Engineer: A single glutamate stands out among the alanines and leucines of this site on YloU, an alkaline shock family protein from Micrococcales. The binder is an antibody Fv.

Target sequence: MATTGKDPPLEVTEADTVAAAVLGCAGVARMHAGGIPPVATYLPGRRVAGVRLTDSAIEVAVVARPGVRVPTLDTEVRAALAPLARGRAVDVHVADIDMEG

Starting Fv: VH: EVQLQESGPSLVKPSQTLSLTCSVTGDSDTYGVLSWIRKFPGNKLEYMGYIVNMVILFYHPSLKSRISITRDTSKNQYYLQLNSVTTEDTATYYCARKMPLYWGQGTSVTVSS VL: DIVLTQSPATLSVTPGDSVSLSCRASQSVGTQLHWYQQKSHESPRLLIKYASMSLSGIPSRFSGSGSGTDFTLSINSVETEDFGMYFCQQKVILHFTFGGGTKLEIK

This is the structural model for those sequences.
């Protein structure tokens, strides 16, 4: 089976837009993929880790970069998500801290 | 520290395709935001588009018919293709990470016969 | 698209002066307004995020204010290394744009 060197583009969803805003934050290392139950959005053929959308809430789960203070990260993520909230609560879970070294 | 480096031709002829590569080091997050931004002569900046993981979230409307942003999942590299270039595409091209926070050095591209 | 209009286009000052740079948006961007500096032969540098939040390592003489459509970057006591281009940028949902820039130059 041949390995392609490039990923195909996918259709944009609201979960993708939320993840992009969060991943743009300076203090975020990555979206958190684990947990019980996992915070994720399930789509045909793929999932968006660390994002759950309901009628009343945007939930995000993140891994913080090393040395980032949780309240500072929380403030940044909420600022990034403000235009997407549209009246929903924003729940930010700092689920882990990256130990890259 | 996250570092980005653009590479590609410095001179492209009109009607050809401009192809650039962005190599990302010091950041193992292959799911992060990668943006392409260009600066025209006269110091005007244009946000060309960005990709998160495998999803294109934005292409500038004036470029939408001729731009392609892609990534190589095995190399932590990202690519810009801009088809059918004209002299108006002469610019310094940057790749950038985060909001942007981390910028490459930029690569100067001249479109000229 | 949201248009960002920066004024003045050029600001000529003597080191030690205090200055204000304006960015006006064609429609509300809330606090989704960010400021970049670009010196000659350098890549842009993020100075202020979300209208007023300073990044670590940015000199305290830089500050930002505003919300909605009217934003200001202030530089108290300009230093010689501050000369260059300043851009505002908005990031409201998918449609990111830059202002036209203000050139800060020595008088």
């Amino acid at each position: 089976m041949a390995t392609t060197g490039k990923d195909p583009p996918l259709e944009v969803t609201e979960a993708d837009t939320v993840a992009a805003a969060v991943l743009g934050c300076a203090g975020v290392a990555r979206m958190h993929a684990g947990g019980i139950p996992p915070v994720a959005t399930y789509l045909p053929g793929r999932r968006v880790a660390g994002v759950r959308l309901t009628d009343s809430a945007i939930e995000v789960a993140v891994v913080a970069r090393p040395g980032v203070r949780v309240p500072t990260l929380d403030t940044e993520v909420r600022a990034a998500l403000a235009p997407l909230a549209r009246g929903r609560a924003v729940d930010v879970h700092v689920a882990d801290i990256d130990m890259e070294g | 520290e996250v570092q980005l480096q653009e590479s590609g031709p410095s001179l492209v002829k009109p009607s050809q395709t401009l192809s650039l590569t962005c190599s990302v080091t010091g950041d193992s997050d292959t799911y992060g935001v990668l943006s392409w931004i260009r600066k025209f002569p006269g110091n005007k900046l244009e946000y060309m588009g960005y990709i998160v993981n495998m999803v294109i979230l934005f292409y500038h409307p004036s470029l939408k018919s001729r731009i392609s942003i892609t990534r190589d999942t095995s190399k932590n590299q990202y690519y810009l293709q801009l088809n059918s270039v004209t002299t108006e595409d002469t610019a310094t091209y940057y790749c950038a990470r985060k909001m942007p926070l981390y910028w490459g050095q930029g690569t100067s591209v001249t479109v000229s016969s | 698209d949201i248009v960002l209009t920066q004024s003045p286009a050029t600001l000529s000052v003597t080191p030690g002066d205090s200055v204000s740079l304006s960015c006006r948006a064609s429609q509300s961007v809330g606090t989704q307004l960010h400021w970049y500096q670009q010196k000659s032969h350098e890549s842009p540098r993020l100075l202020i995020k979300y209208a007023s939040m300073s990044l670590s390592g940015i000199p305290s003489r830089f500050s930002g204010s505003g919300s909605g459509t009217d934003f200001t970057l202030s530089i108290n006591s300009v230093e010689t290394e501050d000369f260059g281009m300043y851009f505002c940028q908005q990031k409201v949902i998918l449609h990111f744009t830059f202002g036209g820039g203000t050139k800060l130059e020595i008088k």

How do they meet?

Analyst: Every structure and every effect on binding here is computed, not measured. Numbering runs sequentially along each chain, and residues without a VH or VL label are the target's. The glutamate, E76, forms a salt bridge with VL K49, while VL Y50 and Q32 lie along the same helix at A79, A80 and P83. VH covers another helix around A20 and L23, with CDR-H3 hydrogen bonding to the backbone at its end. This Fv is our reference until a mutant improves on it.

Engineer: What happens with L to T at position 57 and M to L at position 99, both in VH?

Analyst: Predicted affinity is much lower. In CDR-H2, VH L57 rests against A20, whereas threonine makes no lasting contact, and the Fv settles differently. In CDR-H3, VH L99 keeps the backbone hydrogen bond to G24. That makes position 57 the likelier cause, though this pair cannot separate them.

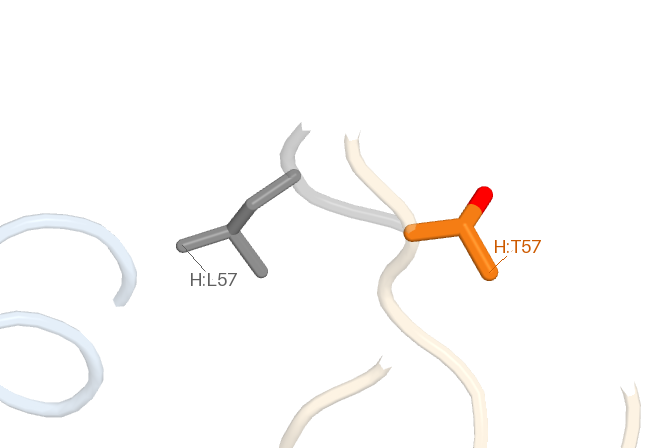
VH L to T at position 57, with the old binder overlaid on the new pose and no target residue near enough to draw; close-ups show old side chains gray, new ones orange and target residues blue. Only one of the repeated predictions is pictured each time, with dashes for its possible hydrogen bonds; the description keeps to bonds found in a majority of the models.

Engineer: And V to L at position 33 of VH?

Analyst: Predicted affinity is about the same, so the reference stands. This CDR-H1 valine touches A20 and L23, and leucine keeps only A20. Either aliphatic side chain seems acceptable beside this nonpolar patch.

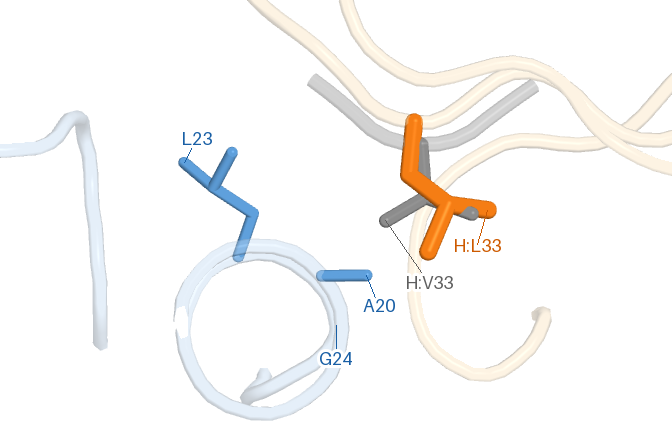
VH V to L at position 33, with target A20, L23 and G24.

Engineer: How about G to Y at position 32 with L to I at position 57, in VH?

Analyst: This mutant has lower predicted affinity. The CDR-H1 glycine grazes L23, the tyrosine finds no stable partner, and isoleucine still meets A20. VH Y31 gains M31 and A49, and VH M99 gains C25, but VH K98 loses its packing against G24. The added contacts evidently do not compensate, and either mutation could be responsible.

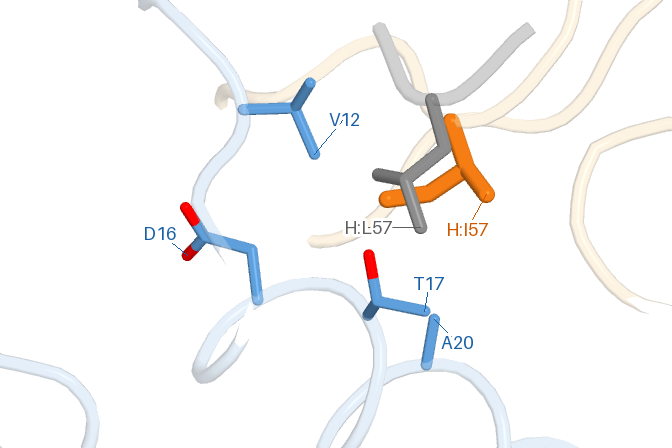
VH L to I at position 57, with target V12, D16, T17 and A20.

Engineer: In VL, what about Q to N at position 32 with Y to P at position 50?

Analyst: The prediction is for much lower affinity. In CDR-L1, the shorter asparagine keeps the hydrogen bond to the A79 backbone but loses P83. In CDR-L2, proline gives up the tyrosine's contacts with A79 and A80. The Fv repositions, gaining contacts at D7 and V12 while CDR-H3 loses others at G24 and A26. Together, these VL residues may help seat the whole binder.

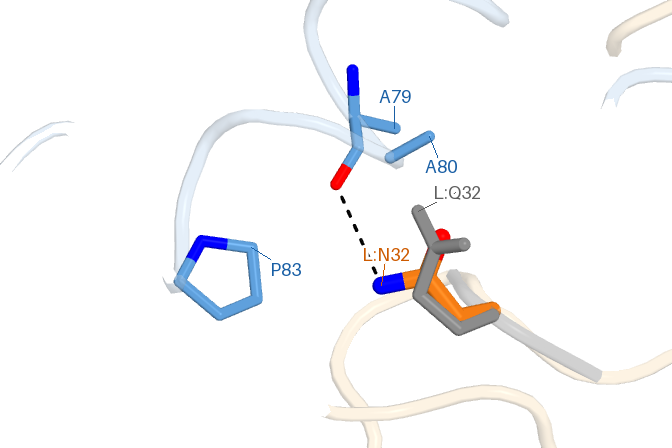
VL Q to N at position 32, with the old binder overlaid on the new pose, beside target A79, A80 and P83.

Engineer: What does Y to N at position 31 of VH do?

Analyst: Predicted affinity is higher, and this mutant becomes the reference. Both side chains only brush L23, so the contacts do not explain the gain. A small polar residue may simply suit this part of CDR-H1 better than a little-used ring.

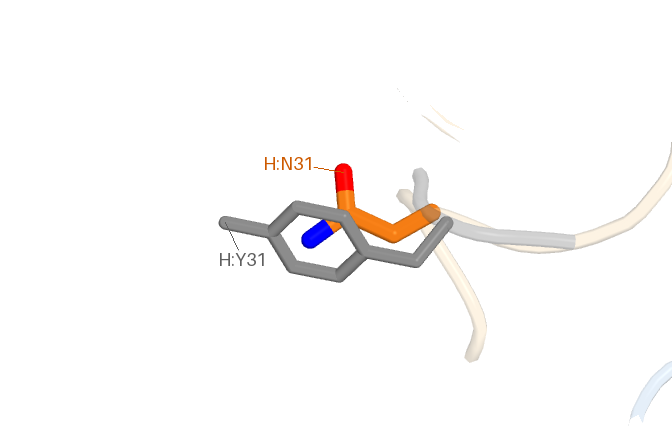
VH Y to N at position 31, with no target residue near enough to draw.

Engineer: On that background, what about L to T at position 57 of VH alone?

Analyst: It gives much lower predicted affinity. The leucine now spans D16 and A20, and threonine holds neither. The binder moves, picking up contacts at V12 and A26, while VH V55 loses D16 and VH K98 loses its packing on G24. This isolates the mutation: threonine is probably too short and polar to cover that helix face.

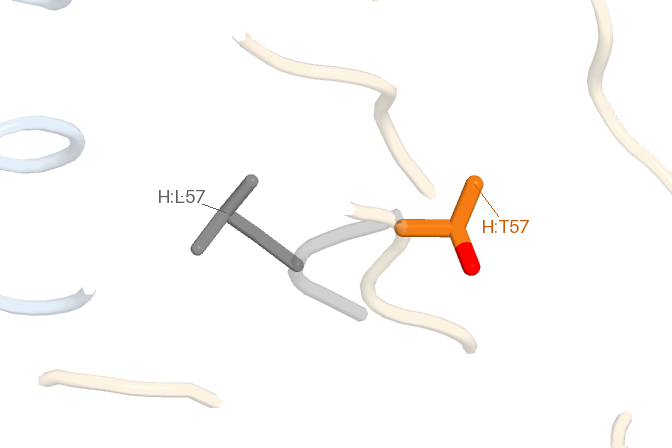
VH L to T at position 57, with the old binder overlaid on the new pose and no target residue within drawing range.

Engineer: And G to D at position 32 with V to F at position 52, in VH?

Analyst: Predicted affinity comes out lower. The aspartate skims L23, as glycine does. In CDR-H2, phenylalanine trades the valine's contact with A20 for D16, A19 and L23. The ring may be too bulky to sit over A20, but the aspartate's share is unknown.

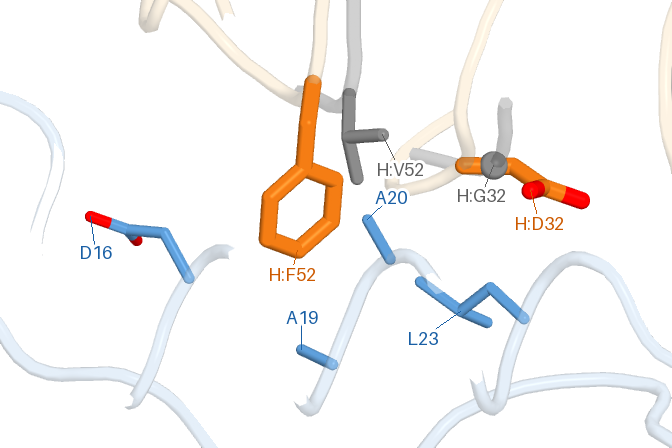
VH V to F at position 52 and G to D at position 32, with target D16, A19, A20 and L23.

Engineer: What about I to T at position 51 with L to T at position 57, in VH?

Analyst: Predicted affinity is much lower. Neither residue at position 51 engages the target, and threonine at 57 again loses D16 and A20. VH I56 reaches V12 and D16, and VH Y102 hydrogen bonds to R65, without rescuing the mutant. The change at 57 could account for the drop by itself.

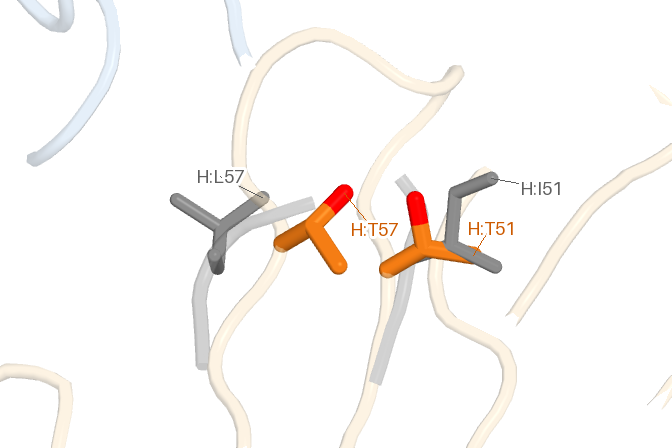
VH L to T at position 57 and I to T at position 51, with the old binder overlaid on the new pose and no target residue near enough to draw.

Engineer: How does G to D at position 30 of VL fare?

Analyst: Predicted affinity is essentially unchanged, and the reference stays. The glycine has no regular target contact, and aspartate just grazes P83. This CDR-L1 position seems peripheral enough to tolerate a charge.

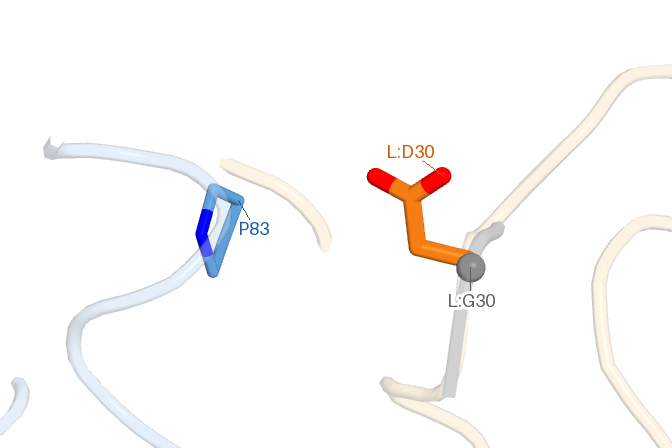
VL G to D at position 30, with target P83.

Engineer: And M to F at position 99 of VH?

Analyst: Lower affinity is predicted. Phenylalanine keeps the backbone hydrogen bond to G24 and also leans against that residue. VH L57 gains V12, but VH L101 loses A26 and VH V55 loses D16. The rigid ring may nudge other contacts out of place where flexible methionine fits.

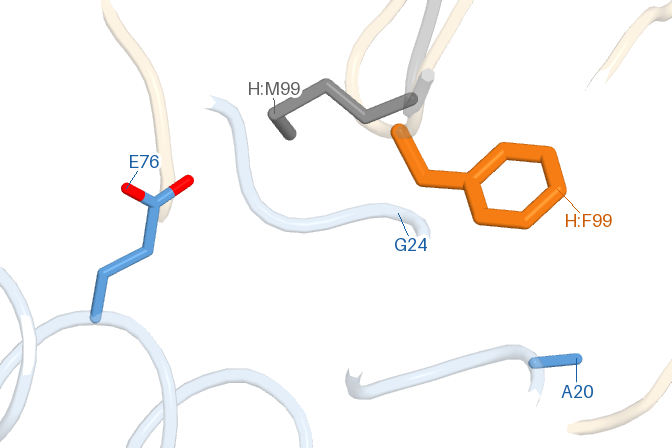
VH M to F at position 99, with target A20, G24 and E76.

Engineer: What about Y to L at position 50 of VL?

Analyst: That leaves predicted affinity much lower. Tyrosine covers A79 and A80, whereas leucine meets E76 and A79. The Fv changes position, and packing is lost between VL Q32 and P83 and between VH K98 and G24. Taken with the proline mutant, this suggests that the small alanines want a broad, flat ring, and that hydrophobicity alone is insufficient.

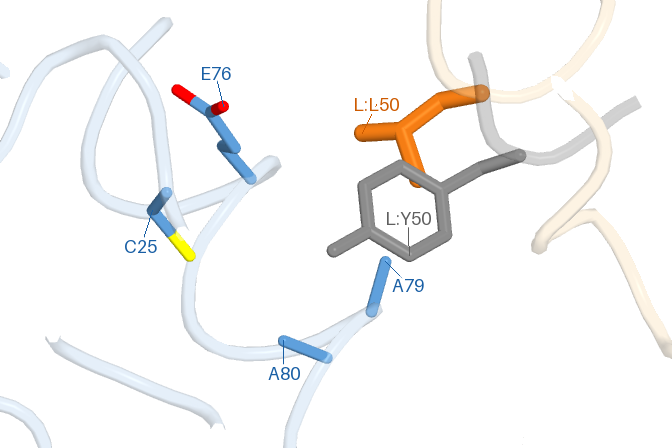
VL Y to L at position 50, with target C25, E76, A79 and A80.

Engineer: And V to I at position 52 with M to E at position 54, in VH?

Analyst: The pair has lower predicted affinity. Isoleucine keeps A20 and adds A19 and L23, while VH V33 loses L23 and VH L57 gains V12. At 54, methionine lightly touches P8 and L10, and glutamate only L10. Crowding at 52 would fit the phenylalanine mutant too, but a charge beside nonpolar residues could also be the cost.

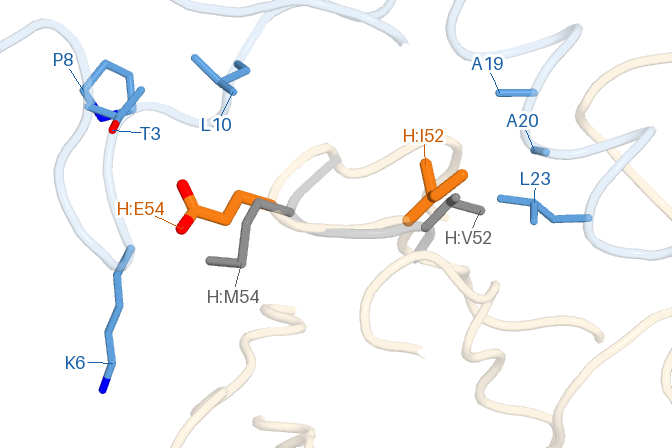
VH V to I at position 52 and M to E at position 54, with target T3, K6, P8, L10, A19, A20 and L23.

Engineer: What does I to L at position 51 of VH do?

Analyst: Predicted affinity is lower. Neither side chain holds the target, and VH M54 and I56 actually gain contacts with D7 and P9, so the contacts leave this unexplained. Isoleucine may support the shape of CDR-H2 from within.

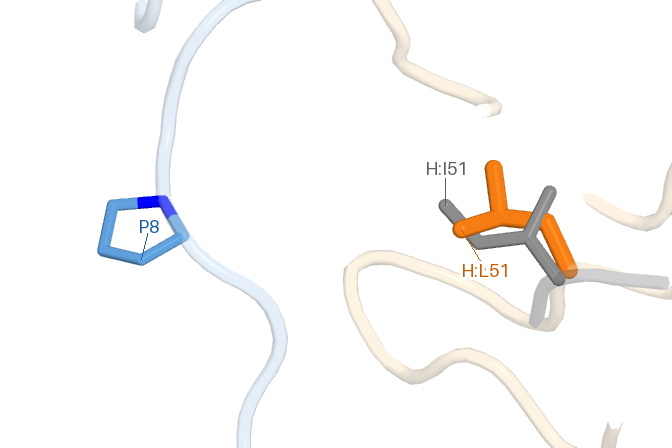
VH I to L at position 51, with target P8.

Engineer: How about D to S at position 29 of VH?

Analyst: The model predicts lower affinity. In the reference, this CDR-H1 aspartate lies against the target's A29, and serine loses that contact. Its negative charge may also suit neighbouring R30, although no salt bridge appears.

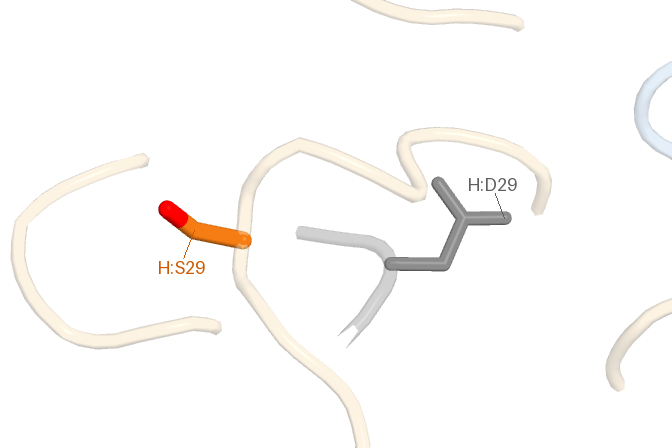
VH D to S at position 29, with the old binder overlaid on the new pose and no target residue within drawing range.

Engineer: And D to P at position 29 of VH?

Analyst: Here too, predicted affinity is lower. Proline also loses A29, even as VH M54 gains contacts with D7 and L10, including a backbone hydrogen bond to L10. Since such different replacements both fall short, the loss of aspartate is the likely cause.

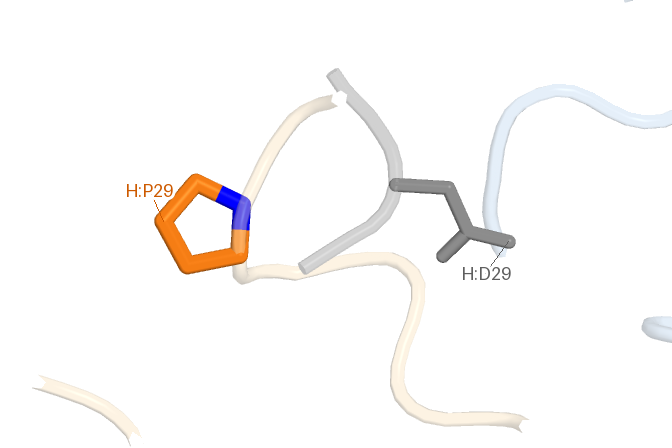
VH D to P at position 29, with the old binder overlaid on the new pose and no target residue near enough to draw.

Engineer: What about G to D at position 32 of VH with I to P at position 93 of VL?

Analyst: Predicted affinity is higher, and both mutations join VH N31 in the reference. The aspartate brushes A29 as well as L23. In CDR-L3, isoleucine touches L84, while proline meets both P83 and L84, and its compact ring may fit that helix end well. Neither mutation appears alone, so the credit stays with the pair. The earlier decline with this aspartate may therefore reflect VH F52.

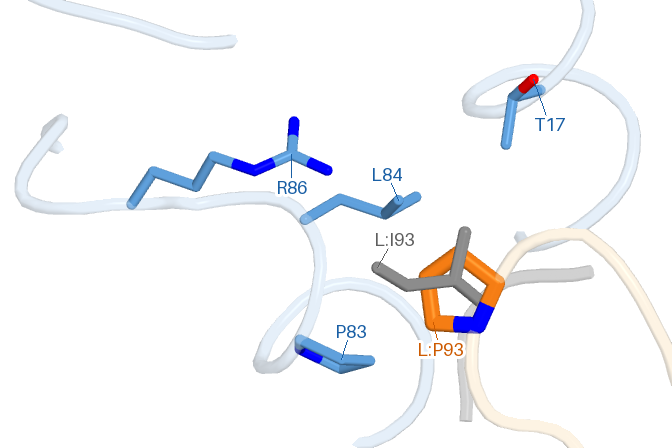
VL I to P at position 93, with target T17, P83, L84 and R86.

Engineer: And K to R at position 49 of VL?

Analyst: Predicted affinity holds about level, so lysine stays. Both side chains reach from the framework to lie against E76 and form the salt bridge. Elsewhere, VH V33 gains A20 and VH K98 loses a hydrogen bond to the C25 backbone. Either positive residue seems to serve.

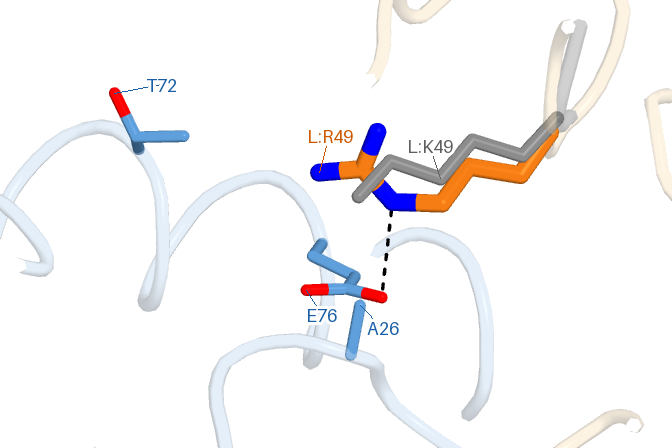
VL K to R at position 49, with target A26, T72 and E76.

Engineer: What happens with Y to R at position 102 of VH?

Analyst: Predicted affinity is much lower. The CDR-H3 tyrosine lightly touches R65, while arginine makes no lasting contact. VH D29 also loses R30, its partner in this reference, though VH M54 gains D7. Repulsion is a plausible cause, with both R65 and VH K98 nearby, but the ring may also support the loop.

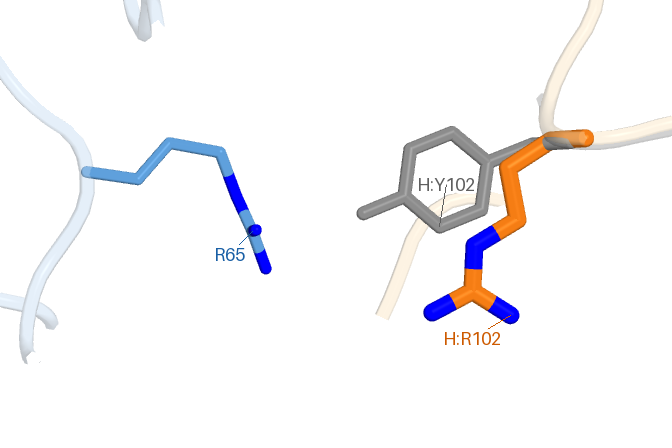
VH Y to R at position 102, with target R65.

Engineer: Which design comes out best overall?

Analyst: The reference carrying VH N31, VH D32 and VL P93. Its predicted affinity is much higher than the starting Fv's, and its interface is modelled with confidence.

Final Fv: VH: EVQLQESGPSLVKPSQTLSLTCSVTGDSDTNDVLSWIRKFPGNKLEYMGYIVNMVILFYHPSLKSRISITRDTSKNQYYLQLNSVTTEDTATYYCARKMPLYWGQGTSVTVSS VL: DIVLTQSPATLSVTPGDSVSLSCRASQSVGTQLHWYQQKSHESPRLLIKYASMSLSGIPSRFSGSGSGTDFTLSINSVETEDFGMYFCQQKVPLHFTFGGGTKLEIK

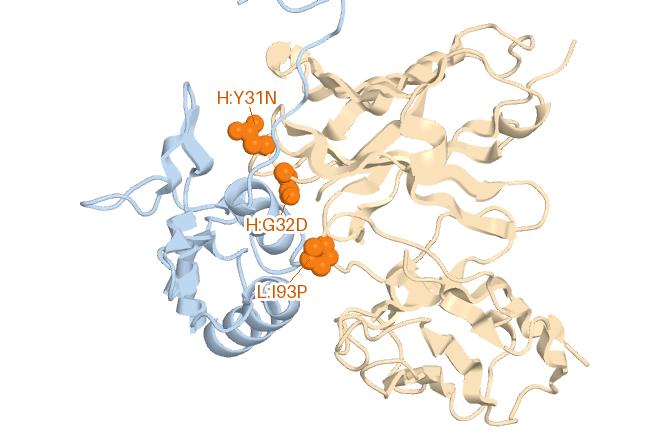
The whole final complex, with the target pale blue, the binder pale orange and side chains that differ from the start as orange spheres.

Engineer: So what does this target want from a binder?

Analyst: The predictions favor close coverage of two alanine-rich helices, with leucine at VH 57 over D16 and A20 and tyrosine at VL 50 over A79 and A80. Around these, they favor a modest aliphatic residue at VH 33, probably valine at VH 52, and lysine or arginine at VL 49 opposite E76.

Backbone hydrogen bonds complete the modelled interface: VH K98 to L23, C25 and V28, VH M99 to G24, VH S28 to A29, and VL Q32 to A79. At the edges, the predictions favor aspartate at VH 29, asparagine at VH 31, and aspartate at VH 32 together with proline at VL 93.

They argue against threonine at VH 57, losing the ring at VL 50, phenylalanine at VH 99, replacing VH I51, and arginine at VH 102 near R65. Extra contacts alone are a poor guide, since several mutants gain them and still have lower predicted affinity.